Mutating a minibinder against a Myxococcota peptidase M17 N-terminal domain

The site posed a mixed chemical problem: an exposed β-strand, whose backbone offered hydrogen bonds, lay among hydrophobic side chains and several positively charged arginines. The target was a peptidase M17 leucyl aminopeptidase N-terminal domain-containing protein from Myxococcota, and the binder had 83 residues. All structures and outcomes here were computed by a predictive model, and binding was never measured.

Target sequence: MALSVLPLDLARWDEAKRDCLVLPVFKDDRPLRGAAGLADWRMCGRLSRLVKTNRASAEAGETMLLPPGRRLKFSRILWFGLGESKGYSDDRFRKDLDWILTVVGKANVTDWAVQPPGRASGLIGARRAVELMMELEALDTQPVVLLEDPAGQKDIAELLRSQREAIVR

Starting binder: PTEIEIDDLDDDDENDENRKIRRKKIKKYFESKGFDVEEDGDDLILKLKKKGSISQLLKALKEFEDKNSEVELYFRLKSLPNL

Structure prediction before any mutation:
Amino acid sequence: MALSVLPLDLARWDEAKRDCLVLPVFKDDRPLRGAAGLADWRMCGRLSRLVKTNRASAEAGETMLLPPGRRLKFSRILWFGLGESKGYSDDRFRKDLDWILTVVGKANVTDWAVQPPGRASGLIGARRAVELMMELEALDTQPVVLLEDPAGQKDIAELLRSQREAIVR
Amino acid sequence: PTEIEIDDLDDDDENDENRKIRRKKIKKYFESKGFDVEEDGDDLILKLKKKGSISQLLKALKEFEDKNSEVELYFRLKSLPNL
Repeated sequence: MALSVLPLDLARWDEAKRDCLVLPVFKDDRPLRGAAGLADWRMCGRLSRLVKTNRASAEAGETMLLPPGRRLKFSRILWFGLGESKGYSDDRFRKDLDWILTVVGKANVTDWAVQPPGRASGLIGARRAVELMMELEALDTQPVVLLEDPAGQKDIAELLRSQREAIVR
Repeated sequence: PTEIEIDDLDDDDENDENRKIRRKKIKKYFESKGFDVEEDGDDLILKLKKKGSISQLLKALKEFEDKNSEVELYFRLKSLPNL
């Protein structure tokens, strides 16, 4: 898996210059959280206006393609509605991630950045999210950058280091 | 072909006539860029026929927004892209 981690930091995202920003969003993310909130800030509230005007509902299965405009250095934004956050589970995470991978693949996205589903709201731990992502062989063919807060960055770094050490031994 | 709904953010005081004028402008623009755009009631449906068309669509969208800064467009995917 070609996995790396970046902070929730717009300047660092601009330096990375990834093709696609992937935004999985729950219906009850009001206001928008984490990576979606930062992107919204950089886009001068464009995403929040879509939510406020009910043009983006985040119902489960909602899929939108958005241009980043001049303010973000991604080539495109893919929005994925996750439905209600209540009852979020490992099984829903697997289904959401599989859906995201299917769309990303069919849209010929070459590289992408995502704060994994449920991470912005703390519904799943950073280590667990990565463990579940590693279960998907499809990720081995796509470079993905995880967007994370400092605690998530630390947890992921420790996980990746422990896996490299196990292989060496 | 992949079907994509083109939507825009309306002004709060938008009347039906102004909305129709704006939607006709949007339709004509994307048709002038070579896209197949159909009306389905109030919806504008763009059909992508060729692989790579999403990149062309986003380029056309950026150009439209540069020339029409008061109009914000977005695309809703009606089916999985097969591009």

In the starting model, binder strand 4 paired with the target strand, Phe75 bonding to target Leu65 and Leu77 to target Thr63. Binder helix 2 covered target Leu65, Pro67 and Ala107, while acidic binder residues met the arginines. Each step was made from, and compared with, the best design so far.

Step 1. L77T, in strand 4, was predicted to destabilize the complex. Binder Leu77 had both packed against target Thr63 and hydrogen-bonded to its backbone. Threonine offers less hydrophobic surface, a plausible cause, but the mutant could not be placed reliably on the target. The starting design was kept.

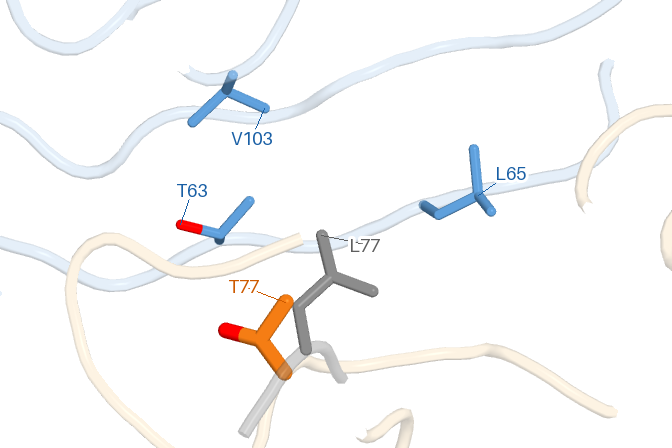
L77T near target Thr63, Leu65 and Val103, with the old side chain gray, the new one orange and target residues blue. The close-ups each come from a single predicted structure, whose polar contacts are dashed; a bond that most other predictions lack is treated as absent in the text.

Step 2. With E65L+L73V+F75L+R76P, predicted binding was sharply reduced, and the set was dropped. Binder Glu65 and Leu73 had engaged target Arg46, Phe75 had paired with target Leu65, and binder Arg76 had bonded to the backbone of target Arg55. No dependable binding geometry remained. Proline lacks an amide hydrogen and may have distorted strand 4, although its effect was not isolated.

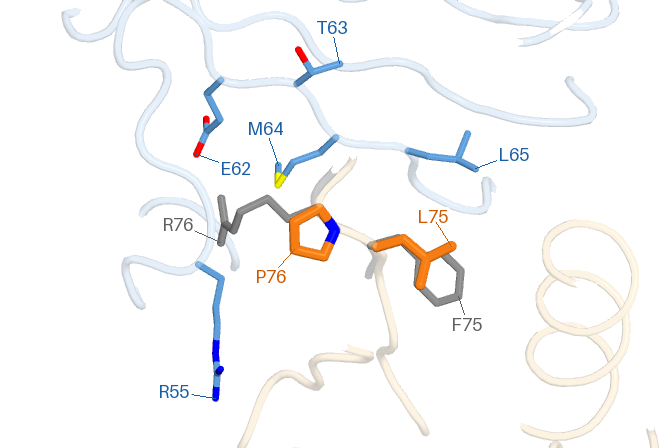
F75L and R76P beside target Arg55 and Glu62 through Leu65.

Step 3. D7H+K51Q+S55N+L58F was computed to be favorable and was carried forward. In helix 2, Asn55 gained a hydrogen bond to target Arg76, while Phe58 lay against target Leu65 and Arg76, as leucine had. Binder position 7 lost its salt bridge to target Arg55, but binder Asp12 formed one, and Gln51 made no lasting contact. The new hydrogen bond and the broad aromatic face may both have helped.

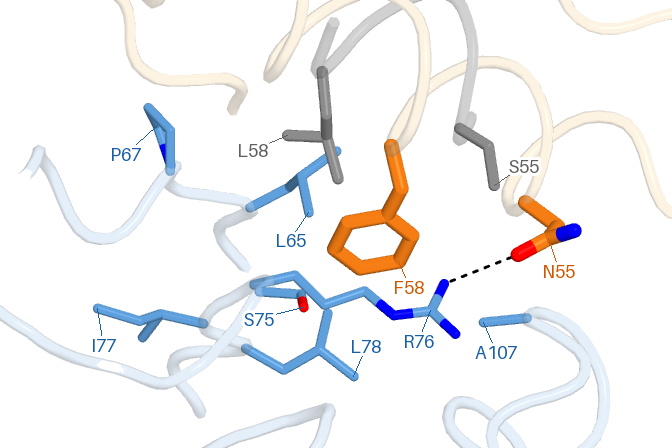
L58F and S55N near target Leu65, Arg76, Ile77 and Leu78.

Step 4. D12Y+F75Y was predicted to destabilize the complex strongly and was rejected. Binder loop residue 12 traded its salt bridge to target Arg55 for packing on Thr53 and Arg55 and a hydrogen bond to the Thr53 backbone. Binder Tyr75 kept the strand pairing and reached target Pro67, while its neighbors lost packing on target Met64 and Glu62. Removing the charge or burying a hydroxyl could have outweighed the added contacts.

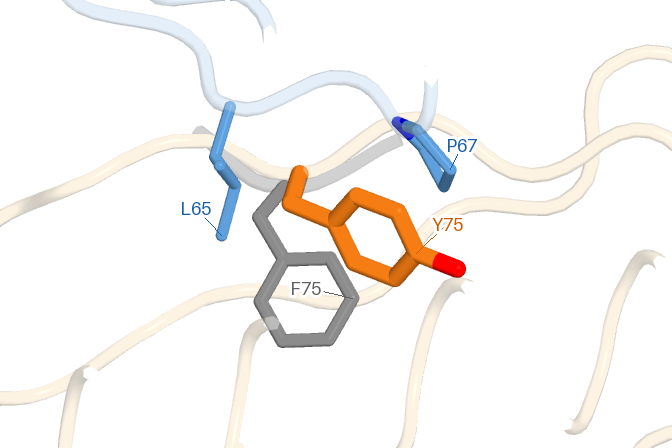
F75Y with target Leu65 and Pro67.

Step 5. D40A left predicted binding essentially unchanged and was not retained. Neither side chain at this strand 2 position made steady contact with the target. Farther away, binder Leu80 and Pro81 settled against target Trp99 and Lys106, without net benefit.

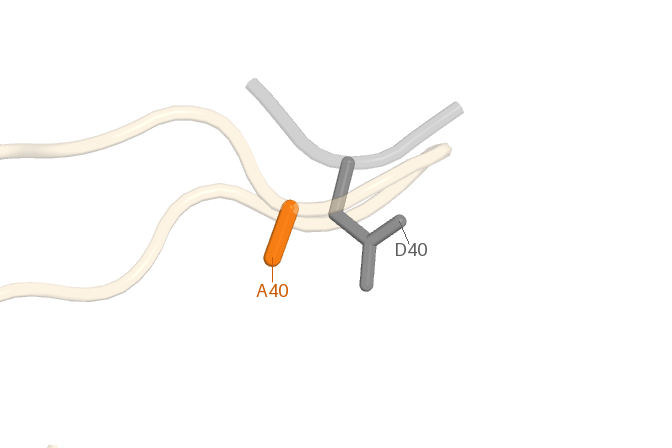
D40A, with no target residue near enough to draw.

Step 6. Predicted binding improved with R76K+P81Q, which became the best design so far. In strand 4, Lys76 preserved the arginine's salt bridge to target Glu62, its packing on Met64 and its hydrogen bond to the Arg55 backbone. Binder Gln81, like the proline, had no steady partner, but Leu77 and Leu80 now leaned on target Trp99. A better seated binder tail was one possible explanation, attributable to neither mutation alone.

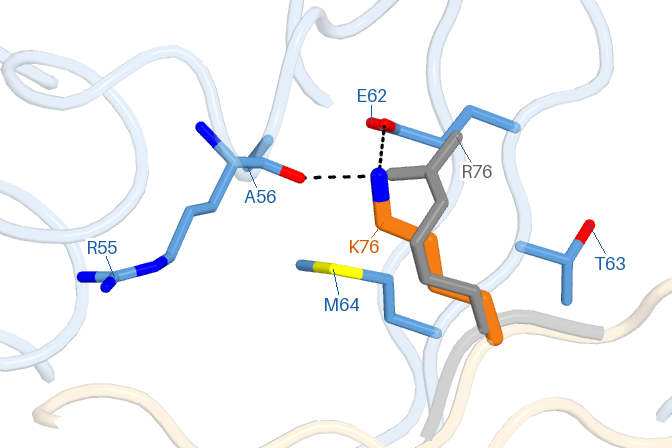
R76K among target Arg55, Glu62 and Met64.

Step 7. E72I+Y74W was computed to be unfavorable and was discarded. Binder loop residue 72 still touched target Arg46 but lost its salt bridges to Arg46 and Arg49. In strand 4, Trp74 kept the tyrosine's contacts except with target Met64, and binder Leu9 shifted from target Leu50 and Arg55 to Arg49. Lost charge pairing or crowding by the larger ring may have been responsible.

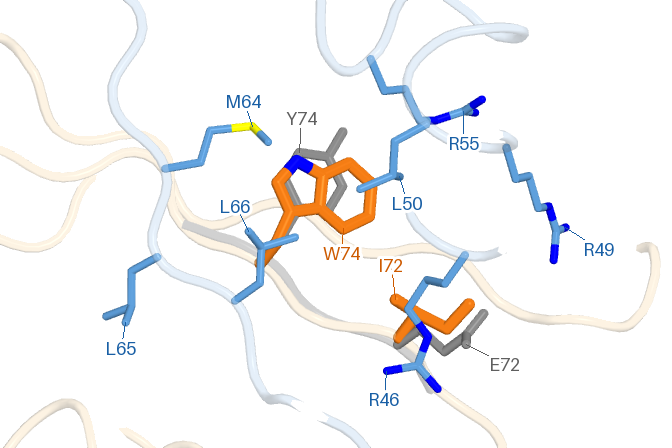
Y74W and E72I near target Arg46, Arg49, Leu50 and Arg55.

Step 8. L9V+E65K reduced predicted binding and was set aside. The shorter Val9 in the binder loop touched target Arg55 but no longer Leu50. In helix 2, Lys65 stayed against target Pro67, but the salt bridge to target Arg46 was gone. A positive charge probably suited this arginine-rich patch poorly, though the lost packing could also have mattered.

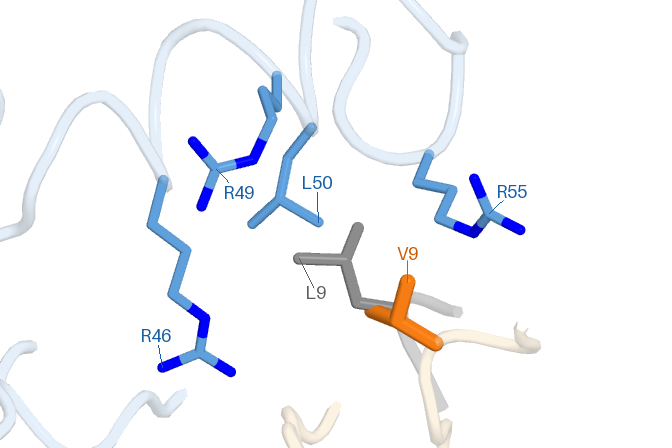
L9V facing target Arg46, Arg49, Leu50 and Arg55.

Step 9. L9E+E72Y+Y74W+K76Y was predicted to destabilize the complex and was not adopted. Binder Glu9 took over the salt bridges to target Arg46 and Arg49 from position 72, but gave up packing on target Leu50. Binder Tyr72 reached target Pro67, Trp74 kept its predecessor's partners, and Tyr76 lost the salt bridge to target Glu62. Relocating the acid apparently did not offset the losses.

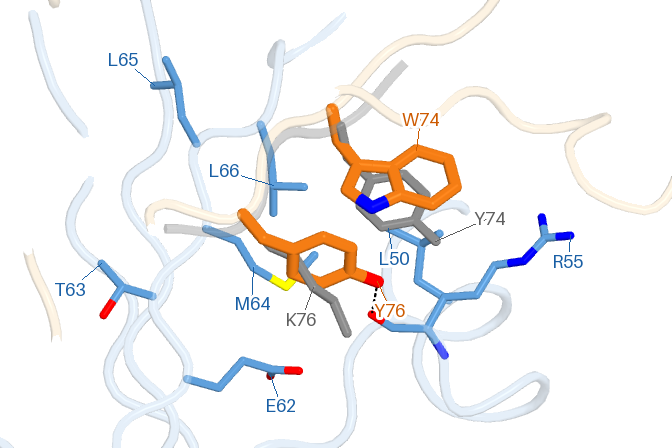
Y74W and K76Y alongside target Leu50, Arg55, Glu62 and Met64.

Step 10. For G52V+N55K+E65M+F75L, the computed effect was unfavorable, so the best design so far stood. In helix 2, Lys55 lost the hydrogen bond to target Arg76, and Met65 the salt bridge to target Arg46. Binder Val52 lost the glycine's faint contacts, whereas Leu75 preserved both pairing and packing with target Leu65. The missing polar interactions seemed the likelier cause.

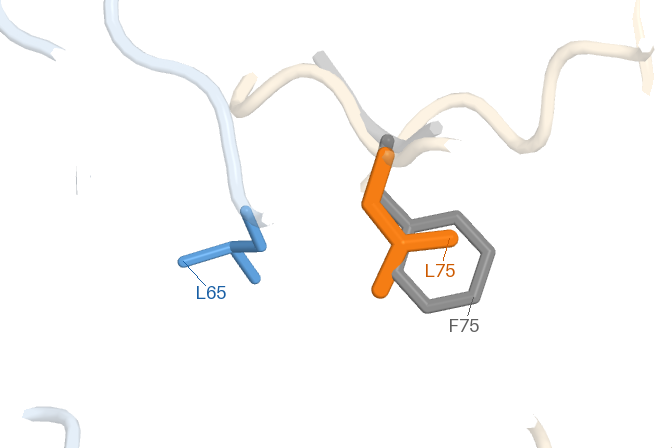
F75L next to target Leu65.

Step 11. L61M was predicted to stabilize the complex and was carried forward. In helix 2, leucine had packed only on target Pro67, whereas methionine also reached target Leu65 and Leu66. Its longer, unbranched side chain probably followed this hydrophobic surface more closely. Binder Phe58 also gained target Ile77, and binder Asp10 formed a salt bridge with target Arg55. Here the gain could be assigned to a single mutation.

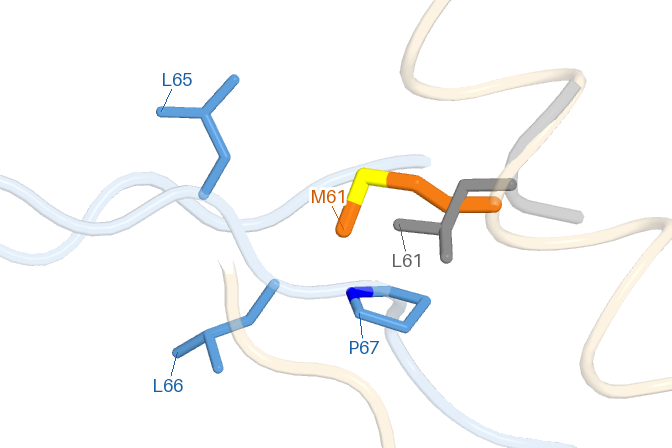
L61M with target Leu65, Leu66 and Pro67.

Step 12. D8V+Y29F was computed to be roughly neutral and was not kept. Neither original residue had a steady partner on the target. Afterwards Val8, in strand 1, only grazed target Arg55, and Phe29, in helix 1, remained uninvolved, consistent with the lack of effect.

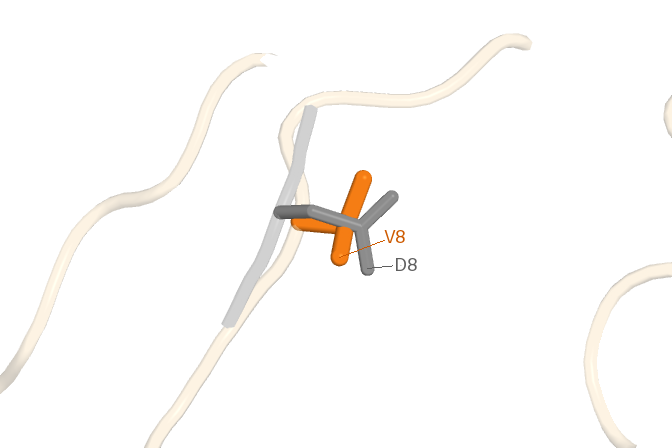
D8V, with no target residue within drawing range.

Step 13. Predicted binding was about the same after L9I+L80I, and both leucines stayed. Binder Ile9 kept target Leu50 and Arg55 and added Arg46, while binder Ile80 still rested on target Trp99 and Lys106. These loop positions appeared to tolerate a hydrophobic side chain of equal size.

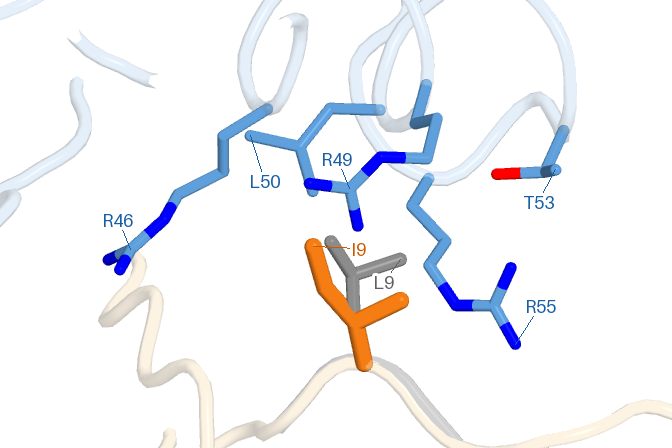
L9I near target Arg46, Leu50 and Arg55.

Step 14. F58Y+D66G+Y74L+F75T greatly reduced predicted binding and was rejected. Binder Phe58 had nestled among target Leu65, Leu66, Arg76, Ile77 and Leu78. Binder Tyr74 had covered target Leu50 and Arg55, Phe75 had paired with the target strand, and Asp66 had only brushed target Arg70. The mutant's placement was too uncertain to read contacts from. A buried hydroxyl, a helix-weakening glycine and the loss of two rings were all candidate causes.

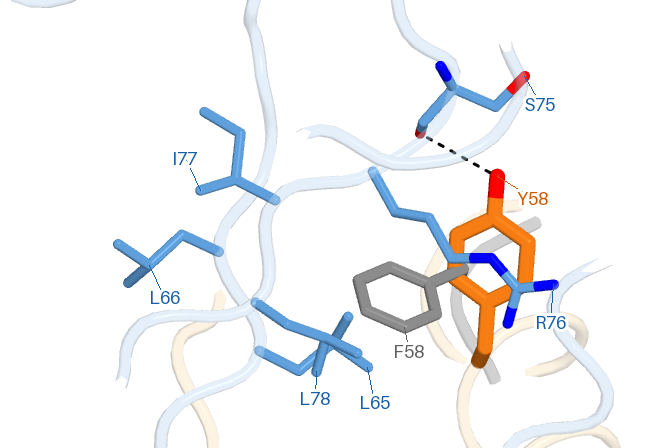
F58Y amid target Leu65, Leu66, Arg76, Ile77 and Leu78.

Step 15. E65Q+E72H+F75L+L83M was computed to be unfavorable and was dropped. Binder positions 65 and 72 lost their salt bridges, although His72 hydrogen-bonded to target Arg46. Binder Leu75 maintained the strand pairing, and terminal Met83 only skimmed the target. Removing both acids beside target Arg46 was the most plausible cost.

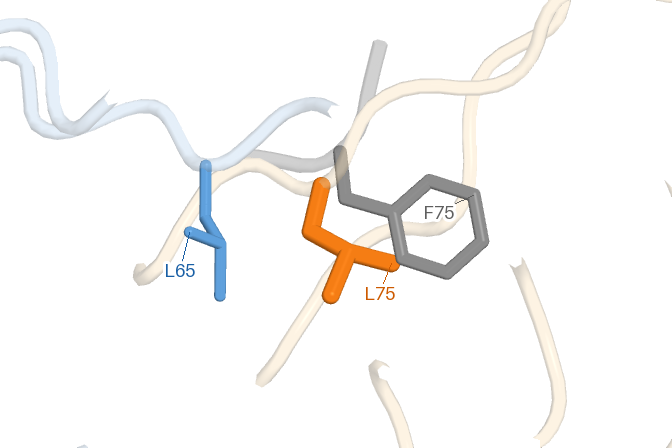
F75L beside target Leu65.

The best design overall came from step 11 and carried D7H+K51Q+S55N+L58F+L61M+R76K+P81Q. Its predicted binding was greatly improved over the start, and its interface was modelled with confidence.

Final binder: PTEIEIHDLDDDDENDENRKIRRKKIKKYFESKGFDVEEDGDDLILKLKKQGSINQLFKAMKEFEDKNSEVELYFKLKSLQNL

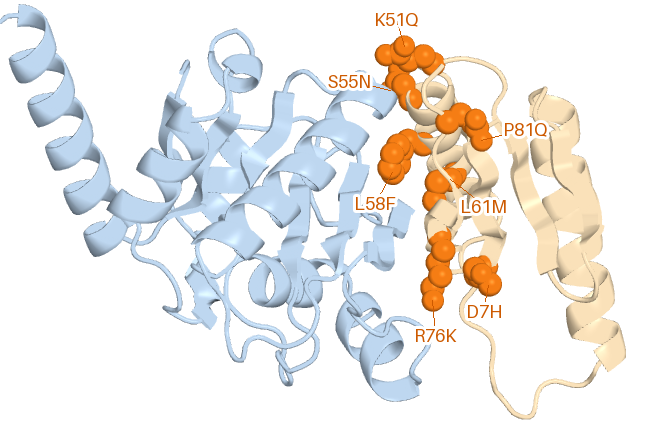
The final complex, with the target pale blue, the binder pale orange and side chains that differ from the start as orange spheres.

The predictions favored a binder that paired its backbone at positions 75 and 77 with target Leu65 and Thr63, then covered the surrounding hydrophobic surface. That cover came from binder Phe58 and a flexible Met61 in helix 2, Tyr74 and Leu77 in strand 4, and leucine or isoleucine at 9 and 80. Around it, the favored design placed acids at 65 and 72 for the target's Arg46 and Arg49 patch, and at 10 and 12 for target Arg55. Binder Asn55 offered a neutral hydrogen-bonding group to target Arg76, and binder Lys76 a positive charge to target Glu62.

The predictions disfavored threonine at binder position 77 and every set that removed an acid from 12, 65 or 72. Sets containing proline at 76, tyrosine at 58, or a replacement for Tyr74 or Phe75 also fared worse, although none of those mutations was tested alone.